# Design review: a nanobody against the helix and strand face of a *Helicobacter* aminopropyltransferase

## The starting design and how it sits

The target is polyamine aminopropyltransferase from *Helicobacter*, an enzyme of the family that builds polyamines by transferring aminopropyl groups. The sequence used may be one domain of it.

Target sequence: MWITKNYNEKFQQEYKIESKLLEASGIKHHLEIFNSQAFENIALIDDKILLKTMLPLQSELLAHISACSHKNPKKILIAGSFNLEIAFEFLRHSDLKVDFLQFDLKILESLISFFPHYQSVMQDKRFTLIPQQKEEFLQQNQTKTNFYDIIILENKTDFKAYESLLGEDGILVTKSPHLILETTEVKKQLELLDESFRVKMPFYIPMSLDIQDFYLFASKRFHPTADIMLQRADMLENLEYYHANLHLAAFVIPKEMRNTLFGAIRN

The binder is a nanobody, a single antibody domain that reaches its target mainly through three loops, CDR1 to CDR3.

Starting binder sequence: EVQLVESGGGLVQAGGSLRLSCVASGIDEFQISFAWYRQPPGNERDWVATIFSDFILYADSVKGRFTVSRDNAKNTLYLQMNSLEPEDTATYYCWDFNEDIWGQGTLVTVSS

Here is the predicted structure of the unmutated complex.
């Protein structure tokens, strides 16, 4: 049996499954969880896919690219995501606090028993789950009393609303359109990033099987390759994928994409 | 059919305490995840607290003053509110986010 992930009307990916383990409808999202020989478990959440055995690749790069680009990060926000593994990876850094904004708790609750790190993240005192809608959360933080050093946004449509929550040296990592299939849309999103960002660079998750694993790195101060904190990167233990060279490689994009994005990228 | 009924609201002086109850009916198992919200007069609804599986979460504005508890035998969720302030004046709602069902609300008025 195969499940289909649609990218658009003209392109889709199929994943082989053995059986369906769970189906749940939340407030805004629909979840199916499958057993898979290739990936152990597959979670399909609307049009997004979580491949259990591949989850460390994405999660390690998202957390450590940003955490090792900032000189002294303290407070992290993750929004637009059901992937608590990203929080797990940030929490490898002993002095970080992680806020996770997720309103649809029924979906998140259904995932906890299938992804073992989810339980340990929920029990970590440095982790805070914020069960609020985006609009409510942003309104309550209008005073900017709790600025974030790093924001990870797994939703490409909302980044403008989150820019105001960044601290002075803040880094925003937001979901990007596909660098090859949607390069013109990537250019538009780079141009929409606030002018206070001195660095605006696309990156990808090398070797990812998820066709949506493209991101924009926007930074008010730190450059992700020139300012990489090598000692911090080297001190991370028991990683499967992330290391300094892979961090640097994630920002190396094909020549045609560089040409098309000229003038919108800010190195 | 799940129904939620809040009770325990009323008038209380600043610095006082009040306990709200939310009784759920029409459920097979009380390990339903719930939230407390409040709506101050003339304002938007604010998140107060959430019970989520084995975890309890609080908004910063109530942390340390409010406590959520449950009685599974009575299908009842409680909100213990201590050190009440006039800014806590609101209609308090219980929300079952698994069923997307709200109660009718109970009014809490904190006088100075």
């Amino acid at each position: 049996m195969w499940i289909t992930k649609n990218y658009n009307e003209k392109f889709q990916q199929e994943y082989k499954i053995e059986s369906k383990l769970l189906e749940a409808s939340g407030i805004k999202h629909h979840l199916e969880i499958f057993n898979s020989q290739a990936f152990e478990n597959i979670a399909l959440i609307d049009d997004k896919i979580l491949l259990k055995t591949m989850l460390p690749l994405q999660s390690e790069l998202l957390a450590h690219i940003s955490a090792c680009s900032h000189k002294n990060p303290k407070k992290i926000l993750i929004a637009g995501s059901f992937n608590l593994e990203i929080a797990f990876e940030f929490l490898r850094h002993s002095d970080l606090k992680v806020d996770f904004l997720q309103f649809d708790l029924k979906i998140l609750e259904s995932l906890i028993s299938f992804f073992p790190h989810y339980q340990s993240v929920m029990q970590d005192k440095r982790f805070t789950l914020i069960p609020q809608q985006k609009e409510e959360f942003l309104q309550q933080n209008q005073t900017k009393t709790n600025f974030y050093d790093i924001i990870i946004l797994e939703n490409k449509t909302d980044f403008k609303a989150y820019e105001s929550l960044l601290g002075e040296d803040g880094i925003l990592v937001t979901k990007s359109p596909h660098l090859i299939l949607e390069t013109t849309e990537v250019k538009k999103q780079l141009e929409l990033l606030d002018e206070s960002f001195r660095v605006k660079m696309p990156f990808y998750i090398p070797m990812s099987l998820d066709i949506q694993d493209f991101y924009l790195f926007a930074s008010k101060r730190f450059h992700p390759t020139a300012d990489i904190m090598l000692q911090r990167a080297d001190m991370l233990e028991n990683l499967e994928y992330y290391h300094a060279n892979l961090h640097l490689a994630a920002f190396v994009i094909p020549k045609e994409m560089r040409n098309t994005l000229f003038g919108a990228i800010r190195n | 059919e799940v129904q939620l009924v809040e009770s325990g609201g009323g008038l209380v002086q600043a610095g006082g305490s009040l306990r709200l109850s939310c009784v759920a009916s029409g459920i097979d198992e009380f390990q339903i995840s719930f939230a407390w919200y409040r709506q101050p007069p003339g304002n938007e609804r604010d998140w107060v607290a959430t019970i989520f599986s084995d975890f309890i979460l609080y908004a910063d504005s109530v942390k340390g003053r409010f406590t959520v508890s449950r009685d599974n035998a009575k299908n009842t969720l409680y909100l213990q509110m201590n050190s009440l302030e006039p800014e806590d004046t609101a209609t308090y709602y219980c929300w079952d986010f698994n069923e997307d069902i709200w109660g009718q609300g109970t009014l809490v008025t904190v006088s100075s």

Residues are numbered sequentially along each chain, not by an antibody scheme. Structures and outcomes alike are computed: they are what a structure prediction model expects, and real binding may differ.

In the starting pose, CDR2 does much of the work. The binder's Phe52 sits among the target's Leu105, Leu108, Glu109, Ile112, Met122 and Leu129, a mostly greasy patch formed by helices and a strand. Phe55 touches Met122 and Gln123, and Leu57 touches Leu129. From CDR3, Trp95 meets Ile27 and Phe103, Phe97 meets Leu105, Asn98 meets Lys106, and Asp100 meets Ile27. Ser33 in CDR1 hydrogen-bonds to Glu109, while framework Trp47 lies against Pro131 and Gln132.

Each step below was compared with the running best, the best design up to that point.

## Step 1: Leu57 to Met

This substitution changed one hydrophobic side chain for another near the end of CDR2. The variant is expected to be a stronger binder than the starting design, so Met57 was carried forward. Leu57 had touched only the target's Leu129; Met57 reached Met122 and Thr128 as well. The longer, flexible side chain probably helped by covering more of this largely hydrophobic surface. Nearby, Trp47 gained contact with Ile130 but lost a backbone hydrogen bond to Glu136.

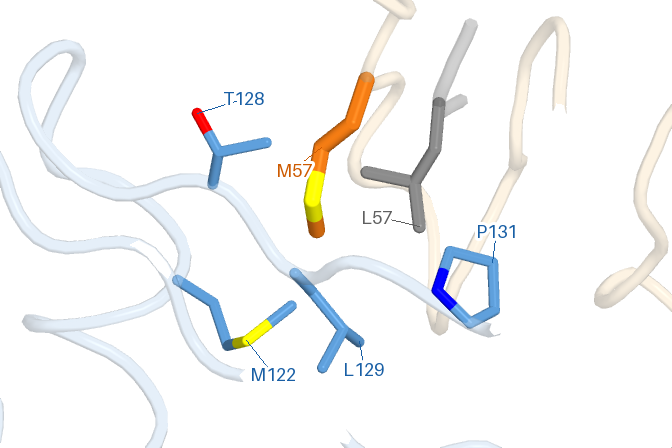
Leu57 to Met, with the old side chain in gray, the new one in orange and the target's Met122, Thr128, Leu129 and Pro131 in blue. In every panel, a dashed line is a polar contact in that particular model; the text follows the consensus of the predictions, so the two can differ.

## Step 2: Phe55 to Trp and Phe97 to Tyr

One substitution enlarged an aromatic ring in CDR2; the other added a hydroxyl in CDR3. Together they underperformed the running best in silico, and neither was kept. Phe55 had touched the target's Met122 and Gln123, whereas Trp55 touched Ile112 and Met122. Tyr97 kept Phe97's contact with Leu105 and added a hydrogen bond to the backbone of Pro131. Meanwhile, the binder's Ser33 lost its hydrogen bond to Glu109. The contacts show a rearrangement with gains and losses, and the pair leaves open which substitution was responsible.

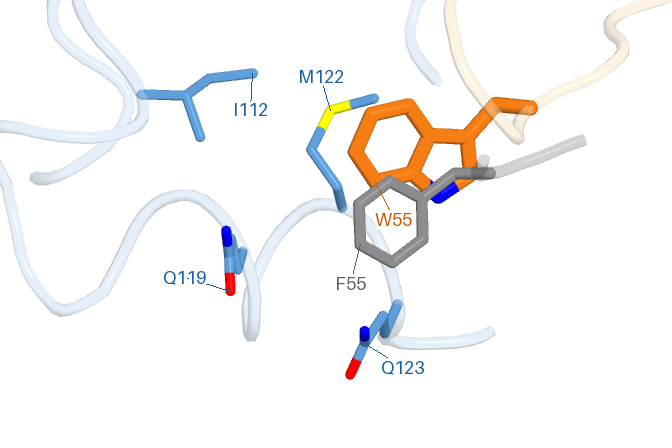
Phe55 to Trp, shown with the target's Ile112, Gln119, Met122 and Gln123.

## Step 3: Ser53 to Pro

Position 53 is in CDR2, beside the critical-looking Phe52. With proline there, the design is expected to be a much weaker binder, and Ser53 stayed. The serine had made only marginal contact with the target's Glu109, so little was lost directly. The model gave no reliable placement for the variant, which means its new contacts cannot be read. Proline restricts the backbone, and that may have disturbed the loop.

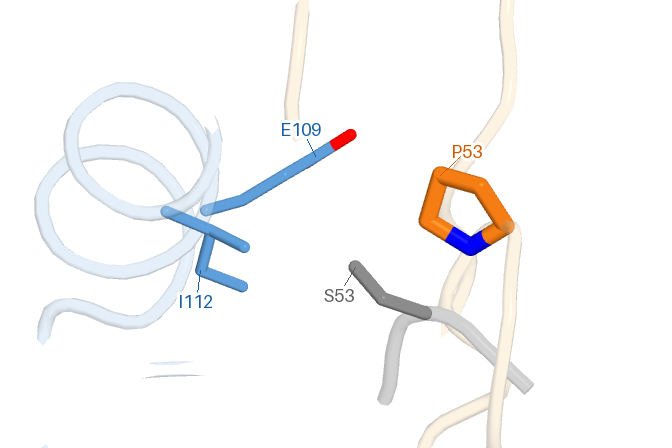
Ser53 to Pro, shown with the target's Glu109 and Ile112.

## Step 4: Ser53 to Lys and Asp100 to Ser

Here a positive charge entered CDR2 and a negative one left CDR3. The double variant fell far behind the running best in silico and was dropped. Ser53 had sat at the edge of Glu109, and Asp100 had touched Ile27. A lysine near a glutamate might look attractive on charge alone, yet the model found no trustworthy pose. The earlier contacts do not explain so large a drop, nor can it be assigned to either substitution.

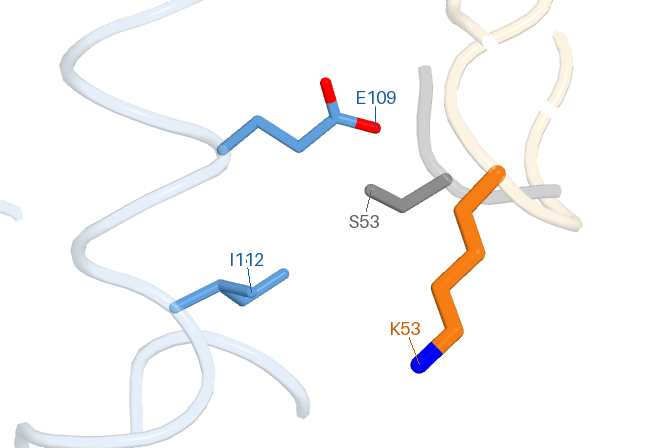
Ser53 to Lys, laid onto the earlier design's pose, with the target's Glu109 and Ile112.

## Step 5: Phe97 to Ile

This CDR3 substitution kept a hydrophobic side chain but removed its aromatic ring. The variant is expected to be a weaker binder, so Phe97 remained. Ile97 still touched the target's Leu105, just as Phe97 had. Elsewhere, the binder's Ser33 lost its hydrogen bond to Glu109, while Glu44 no longer sat near the like-charged Glu136. The loss of the flat aromatic surface is a plausible reason for the decline, though the direct contacts barely register it.

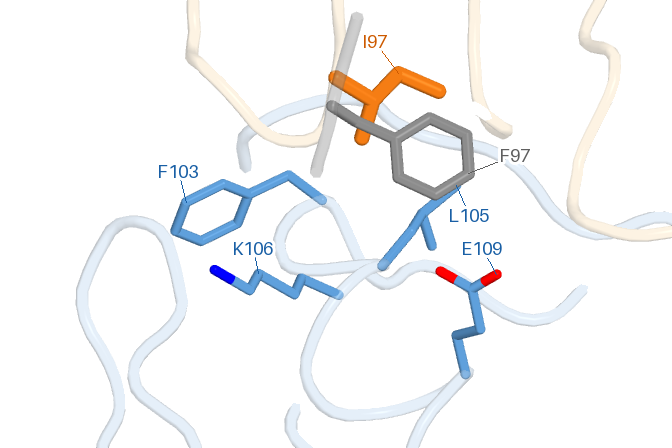
Phe97 to Ile, shown with the target's Phe103, Leu105, Lys106 and Glu109.

## Step 6: Phe52 to Asn

At the centre of CDR2, a large aromatic side chain gave way to a small polar one. The result is expected to be a much weaker binder, and Phe52 was retained. That phenylalanine had touched Leu105, Leu108, Glu109, Ile112, Met122 and Leu129 on the target. Asparagine is probably too small and polar to replace it among so many hydrophobic neighbours. The variant's own pose was too uncertain to show what happened instead.

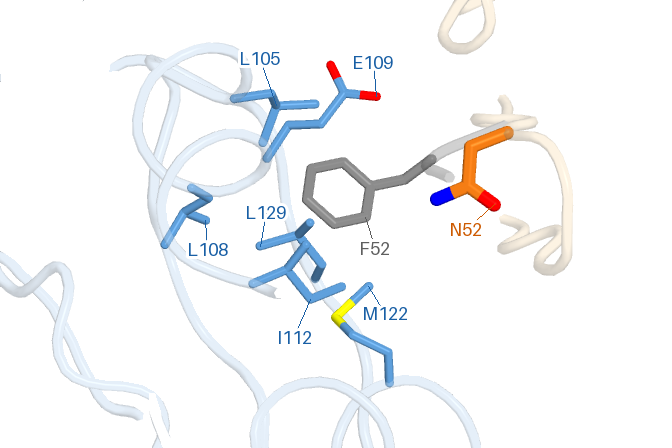
Phe52 to Asn, laid onto the earlier design's pose, with the target's Leu105, Leu108, Glu109, Ile112, Met122 and Leu129.

## Step 7: Ser53 to Leu and Met57 to Phe

Both substitutions added hydrophobic bulk to CDR2. The double variant outperformed the running best by a wide margin in silico, and both changes were carried forward. Where Ser53 had only grazed Glu109, Leu53 rested against Glu109 and Ile112. Phe57 kept Met57's contacts with Met122, Thr128 and Leu129 and added Phe127. The added hydrophobic contact likely outweighed the loss of Ser33's hydrogen bond to Glu109. Because the two arrived together, their shares of the gain are unknown.

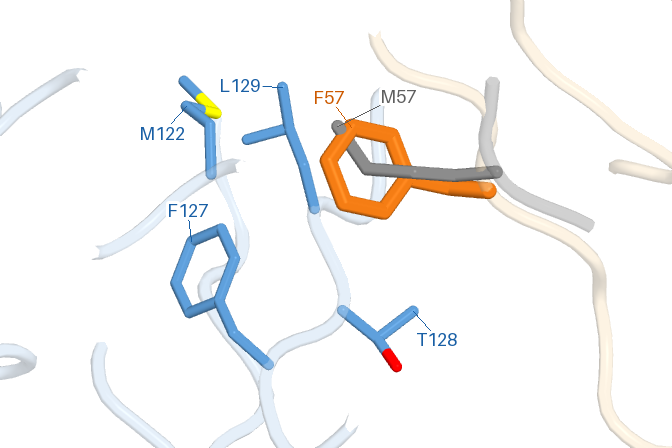
Met57 to Phe, shown with the target's Met122, Phe127, Thr128 and Leu129.

## Step 8: Phe57 to Asn and Asn98 to Asp

These substitutions put a polar side chain at the end of CDR2 and a negative charge in CDR3. The pair is expected to bind much more weakly, so the running best stood. Phe57's contacts with Met122, Phe127, Thr128 and Leu129 were replaced by a single hydrogen bond from Asn57 to the backbone of Leu129. Asn98 had hydrogen-bonded to Glu109; Asp98 instead placed a like charge near it, although its backbone hydrogen-bonded to Lys106. Lost hydrophobic contact and charge repulsion both probably hurt, but the pair does not separate them.

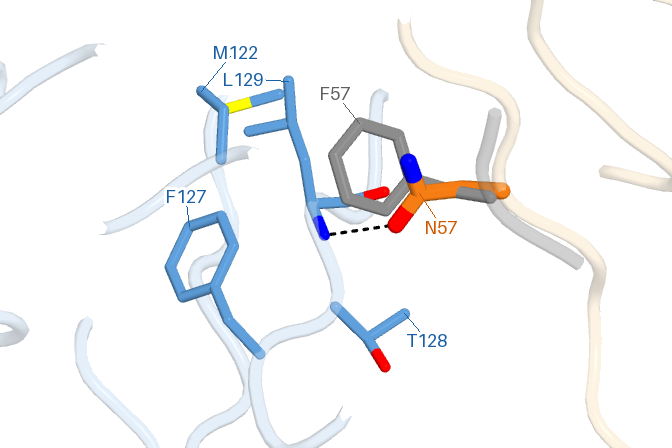
Phe57 to Asn, shown with the target's Met122, Phe127, Thr128 and Leu129.

## Step 9: Phe97 to Tyr

This substitution, seen earlier alongside Phe55 to Trp, was now made alone and on an improved CDR2. It outperformed the running best in silico, and Tyr97 was carried forward. Phe97 had touched Leu105. Tyr97 kept that contact, added Lys106 and formed a hydrogen bond to Glu109. Tyrosine retains the aromatic ring while offering a polar group, which seems to suit this mixed part of the target. Phe52 also regained contact with Ile112, and Thr50 met Pro131.

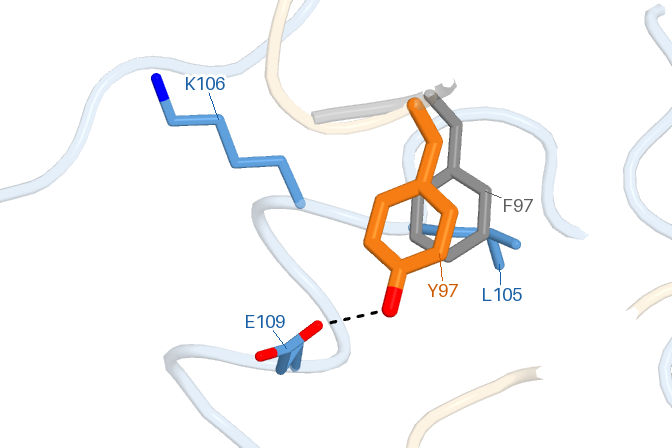
Phe97 to Tyr, shown with the target's Leu105, Lys106 and Glu109.

## Step 10: Tyr97 to Leu

The same CDR3 position then received a purely hydrophobic, non-aromatic side chain. The variant underperformed in silico, leaving Tyr97 in place. Leu97 still touched Leu105 and picked up Pro131, but lost both Lys106 and the hydrogen bond to Glu109. The binder's Trp95 also lost contact with Phe103. Leucine cannot make the side-chain hydrogen bond that tyrosine made, a likely part of the decline.

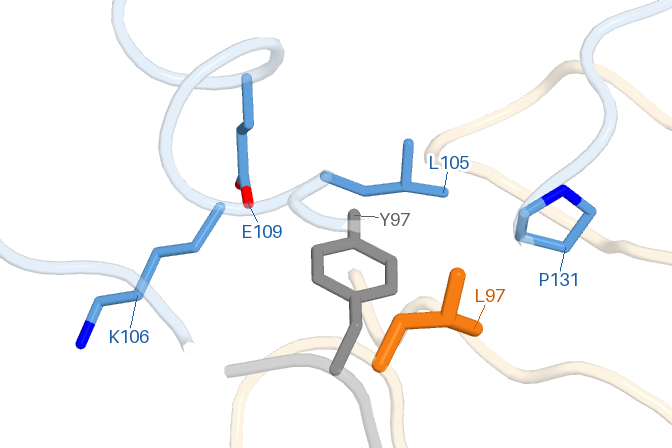
Tyr97 to Leu, shown with the target's Leu105, Lys106, Glu109 and Pro131.

## Step 11: Phe52 to Lys

Position 52 was next given a long, positively charged side chain. This is expected to be a much weaker binder, and Phe52 was kept again. The phenylalanine's surroundings include Glu109, a possible partner for lysine, but are otherwise hydrophobic: Leu105, Leu108, Ile112, Met122 and Leu129. Placing a charge among them is probably costly. No dependable pose emerged, so whether lysine approached Glu109 is unknown.

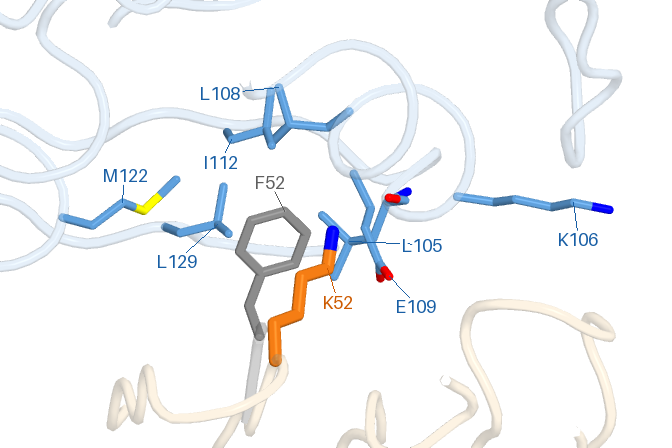
Phe52 to Lys, laid onto the earlier design's pose, with the target's Leu105, Lys106, Leu108, Glu109, Ile112, Met122 and Leu129.

## Step 12: Leu53 to Tyr and Phe57 to Tyr

Two tyrosines entered CDR2 together. The double variant trailed the running best by a large margin in silico and was not adopted. Tyr53 kept Leu53's contacts with Glu109 and Ile112, while Tyr57 kept Met122, Thr128 and Leu129 but lost Phe127. Some hydrogen bonds appeared, including one from Ser33 to Glu109, while Tyr37 lost its bond to the backbone of Pro131. Framework contacts with Gln139 and Gln140 also disappeared. These mixed changes do not readily account for the size of the drop.

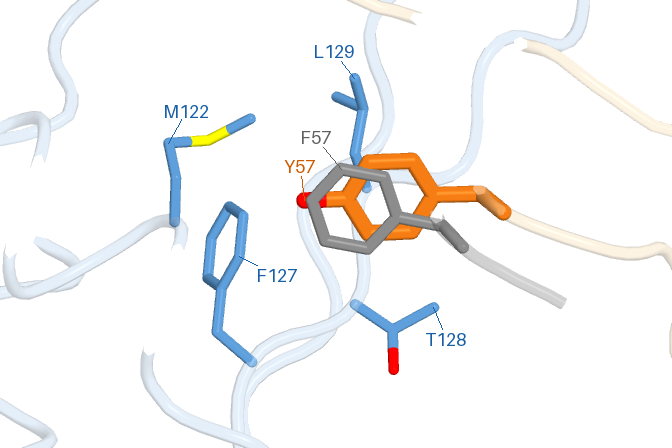
Phe57 to Tyr, shown with the target's Met122, Phe127, Thr128 and Leu129.

## Step 13: Phe52 to Tyr

This was the mildest chemical change yet at position 52: the ring stayed and a hydroxyl was added. Even so, the variant is expected to be a much weaker binder, and Phe52 stayed. Tyr52 kept Leu105, Glu109, Met122 and Leu129, gained Tyr118 and hydrogen-bonded to the backbone of Glu109. It lost Leu108 and Ile112, and the binder's Leu53 lost Ile112 too. A polar hydroxyl may fit poorly in this hydrophobic setting, with the new hydrogen bond failing to compensate.

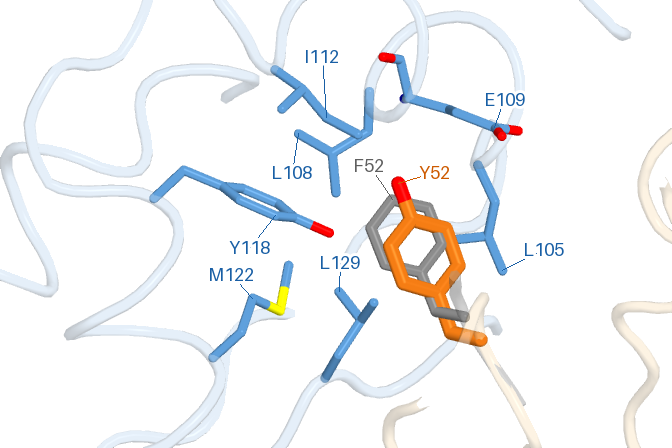
Phe52 to Tyr, shown with the target's Leu105, Leu108, Glu109, Ile112, Tyr118, Met122 and Leu129.

## Step 14: Phe55 to Tyr

The same added hydroxyl was then placed elsewhere in CDR2. In silico, the variant performed about as well as the running best, which was left unchanged. Tyr55 touched Met122 and Gln123, exactly as Phe55 had, and the only recorded loss was Phe52's contact with Ile112. With one neighbour hydrophobic and the other polar, this spot plausibly tolerates either ring.

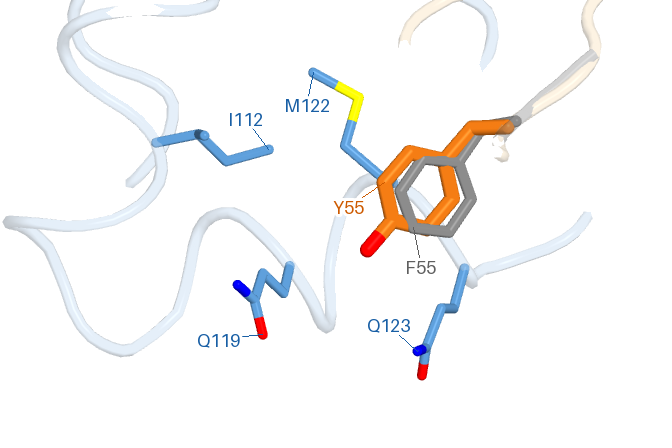
Phe55 to Tyr, shown with the target's Ile112, Gln119, Met122 and Gln123.

## Step 15: Phe57 to Ser and Asn98 to Gln

This pair shortened the side chain at position 57 and lengthened the one at 98. It is expected to be a weaker binder, so neither change was kept. Ser57 hydrogen-bonded to the backbone of Leu129 but gave up Phe57's contacts with Met122, Phe127 and Thr128. Asn98 had lain only at the fringe of Lys106 and Glu109; Gln98 hydrogen-bonded to Glu109. The lost hydrophobic contact probably outweighed the new polar ones, although the substitutions were not tested separately.

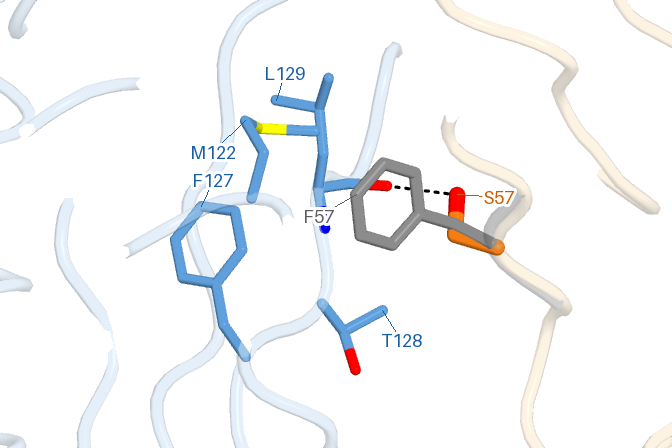
Phe57 to Ser, shown with the target's Met122, Phe127, Thr128 and Leu129.

## Step 16: Phe52 to Leu and Tyr97 to Arg

One substitution removed an aromatic ring from CDR2, and the other put a positive charge in CDR3. Together they are expected to give a much weaker binder, and both were discarded. At stake were Phe52's broad hydrophobic contacts and Tyr97's contacts with Leu105, Lys106 and Glu109. Arginine would bring a like charge near Lys106, a possible penalty. Without a credible pose, the cause cannot be divided between the two positions.

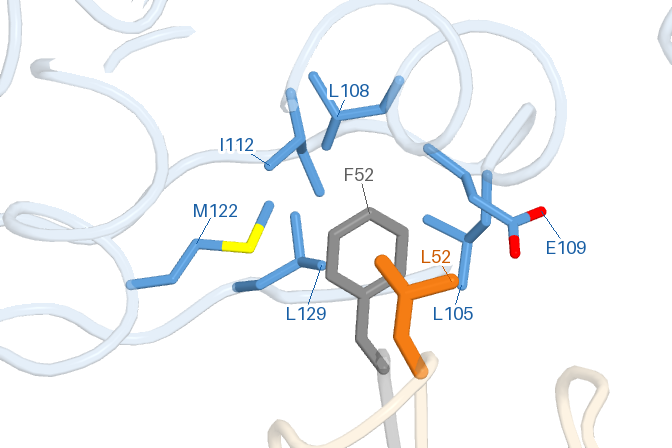
Phe52 to Leu, shown with the target's Leu105, Leu108, Glu109, Ile112, Met122 and Leu129.

## Step 17: Ser33 to Lys and Phe52 to Trp

Lysine entered CDR1 while a larger aromatic side chain replaced Phe52. The double variant fell far short of the running best in silico, which therefore stood. Ser33 had been only at the margin of Glu109, while Phe52 still held its central place. Tryptophan may be too large for that space, but the model offered no dependable pose to confirm this, and the lysine could also have contributed.

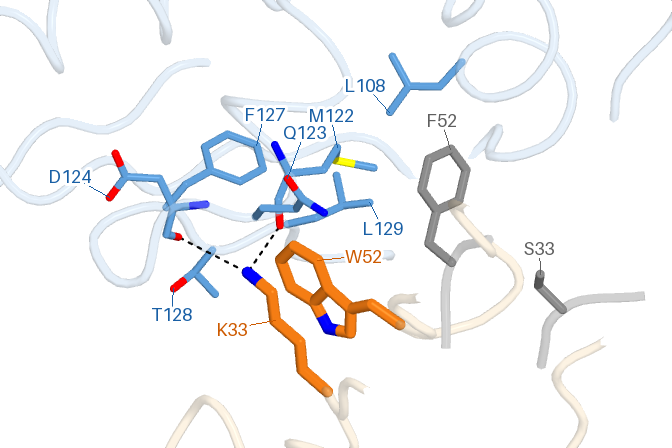
Phe52 to Trp and Ser33 to Lys, shown with the target's Leu108, Met122, Gln123, Asp124, Phe127, Thr128 and Leu129.

## The final design

The overall best is the design from step 9, carrying Leu53, Phe57 and Tyr97. It is expected to be a much stronger binder than the starting design, and its interface is predicted with confidence. Beyond the loops, the binder's Asp60 forms a salt bridge with Lys75, and the side chain of Tyr37 hydrogen-bonds to the backbone of Pro131.

Final binder sequence: EVQLVESGGGLVQAGGSLRLSCVASGIDEFQISFAWYRQPPGNERDWVATIFLDFIFYADSVKGRFTVSRDNAKNTLYLQMNSLEPEDTATYYCWDYNEDIWGQGTLVTVSS

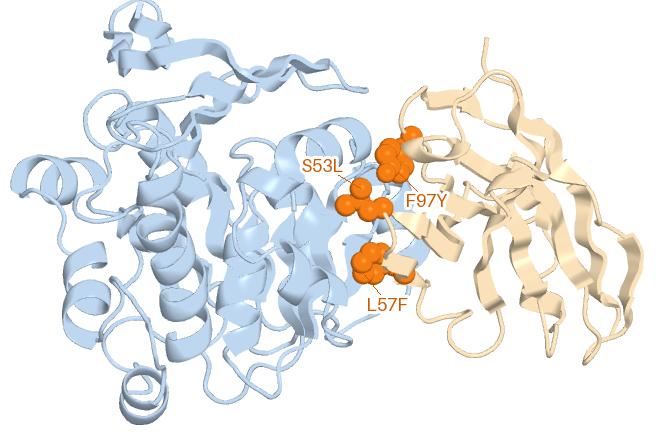
The whole final complex, with the target in pale blue, the binder in pale orange and the side chains that differ from the start as orange spheres.

## What this target wants from a binder

The predictions favor a hydrophobic CDR2 laid across the target's helices and neighbouring strand. Position 52 is the strictest: phenylalanine should stay. Asparagine, lysine and tyrosine each brought a large predicted loss on their own, and leucine and tryptophan did so in pairs.

Position 57 favors hydrophobic side chains that reach Met122, Thr128 and Leu129. Methionine improved on leucine by itself; phenylalanine then came with a large predicted gain, shared with Leu53. Asparagine, serine and tyrosine all appeared in weaker pairs, so polar groups are best avoided there, with some doubt about each one's effect. At position 53, leucine is the favored choice, again on paired evidence. Proline is a clear one to avoid, while lysine and tyrosine are suspect.

Position 97 favors an aromatic ring that can also hydrogen-bond to Glu109. Tyrosine did best in the improved design, while isoleucine and leucine fell behind. Position 55 accepts phenylalanine or tyrosine about equally; tryptophan is unproven. Near Glu109, position 98 offers no clear rule beyond caution about adding a negative charge. Across the interface, a new hydrogen bond did not reliably make up for lost hydrophobic contact, so the predictions favor protecting that contact first and adding polar groups at its edges.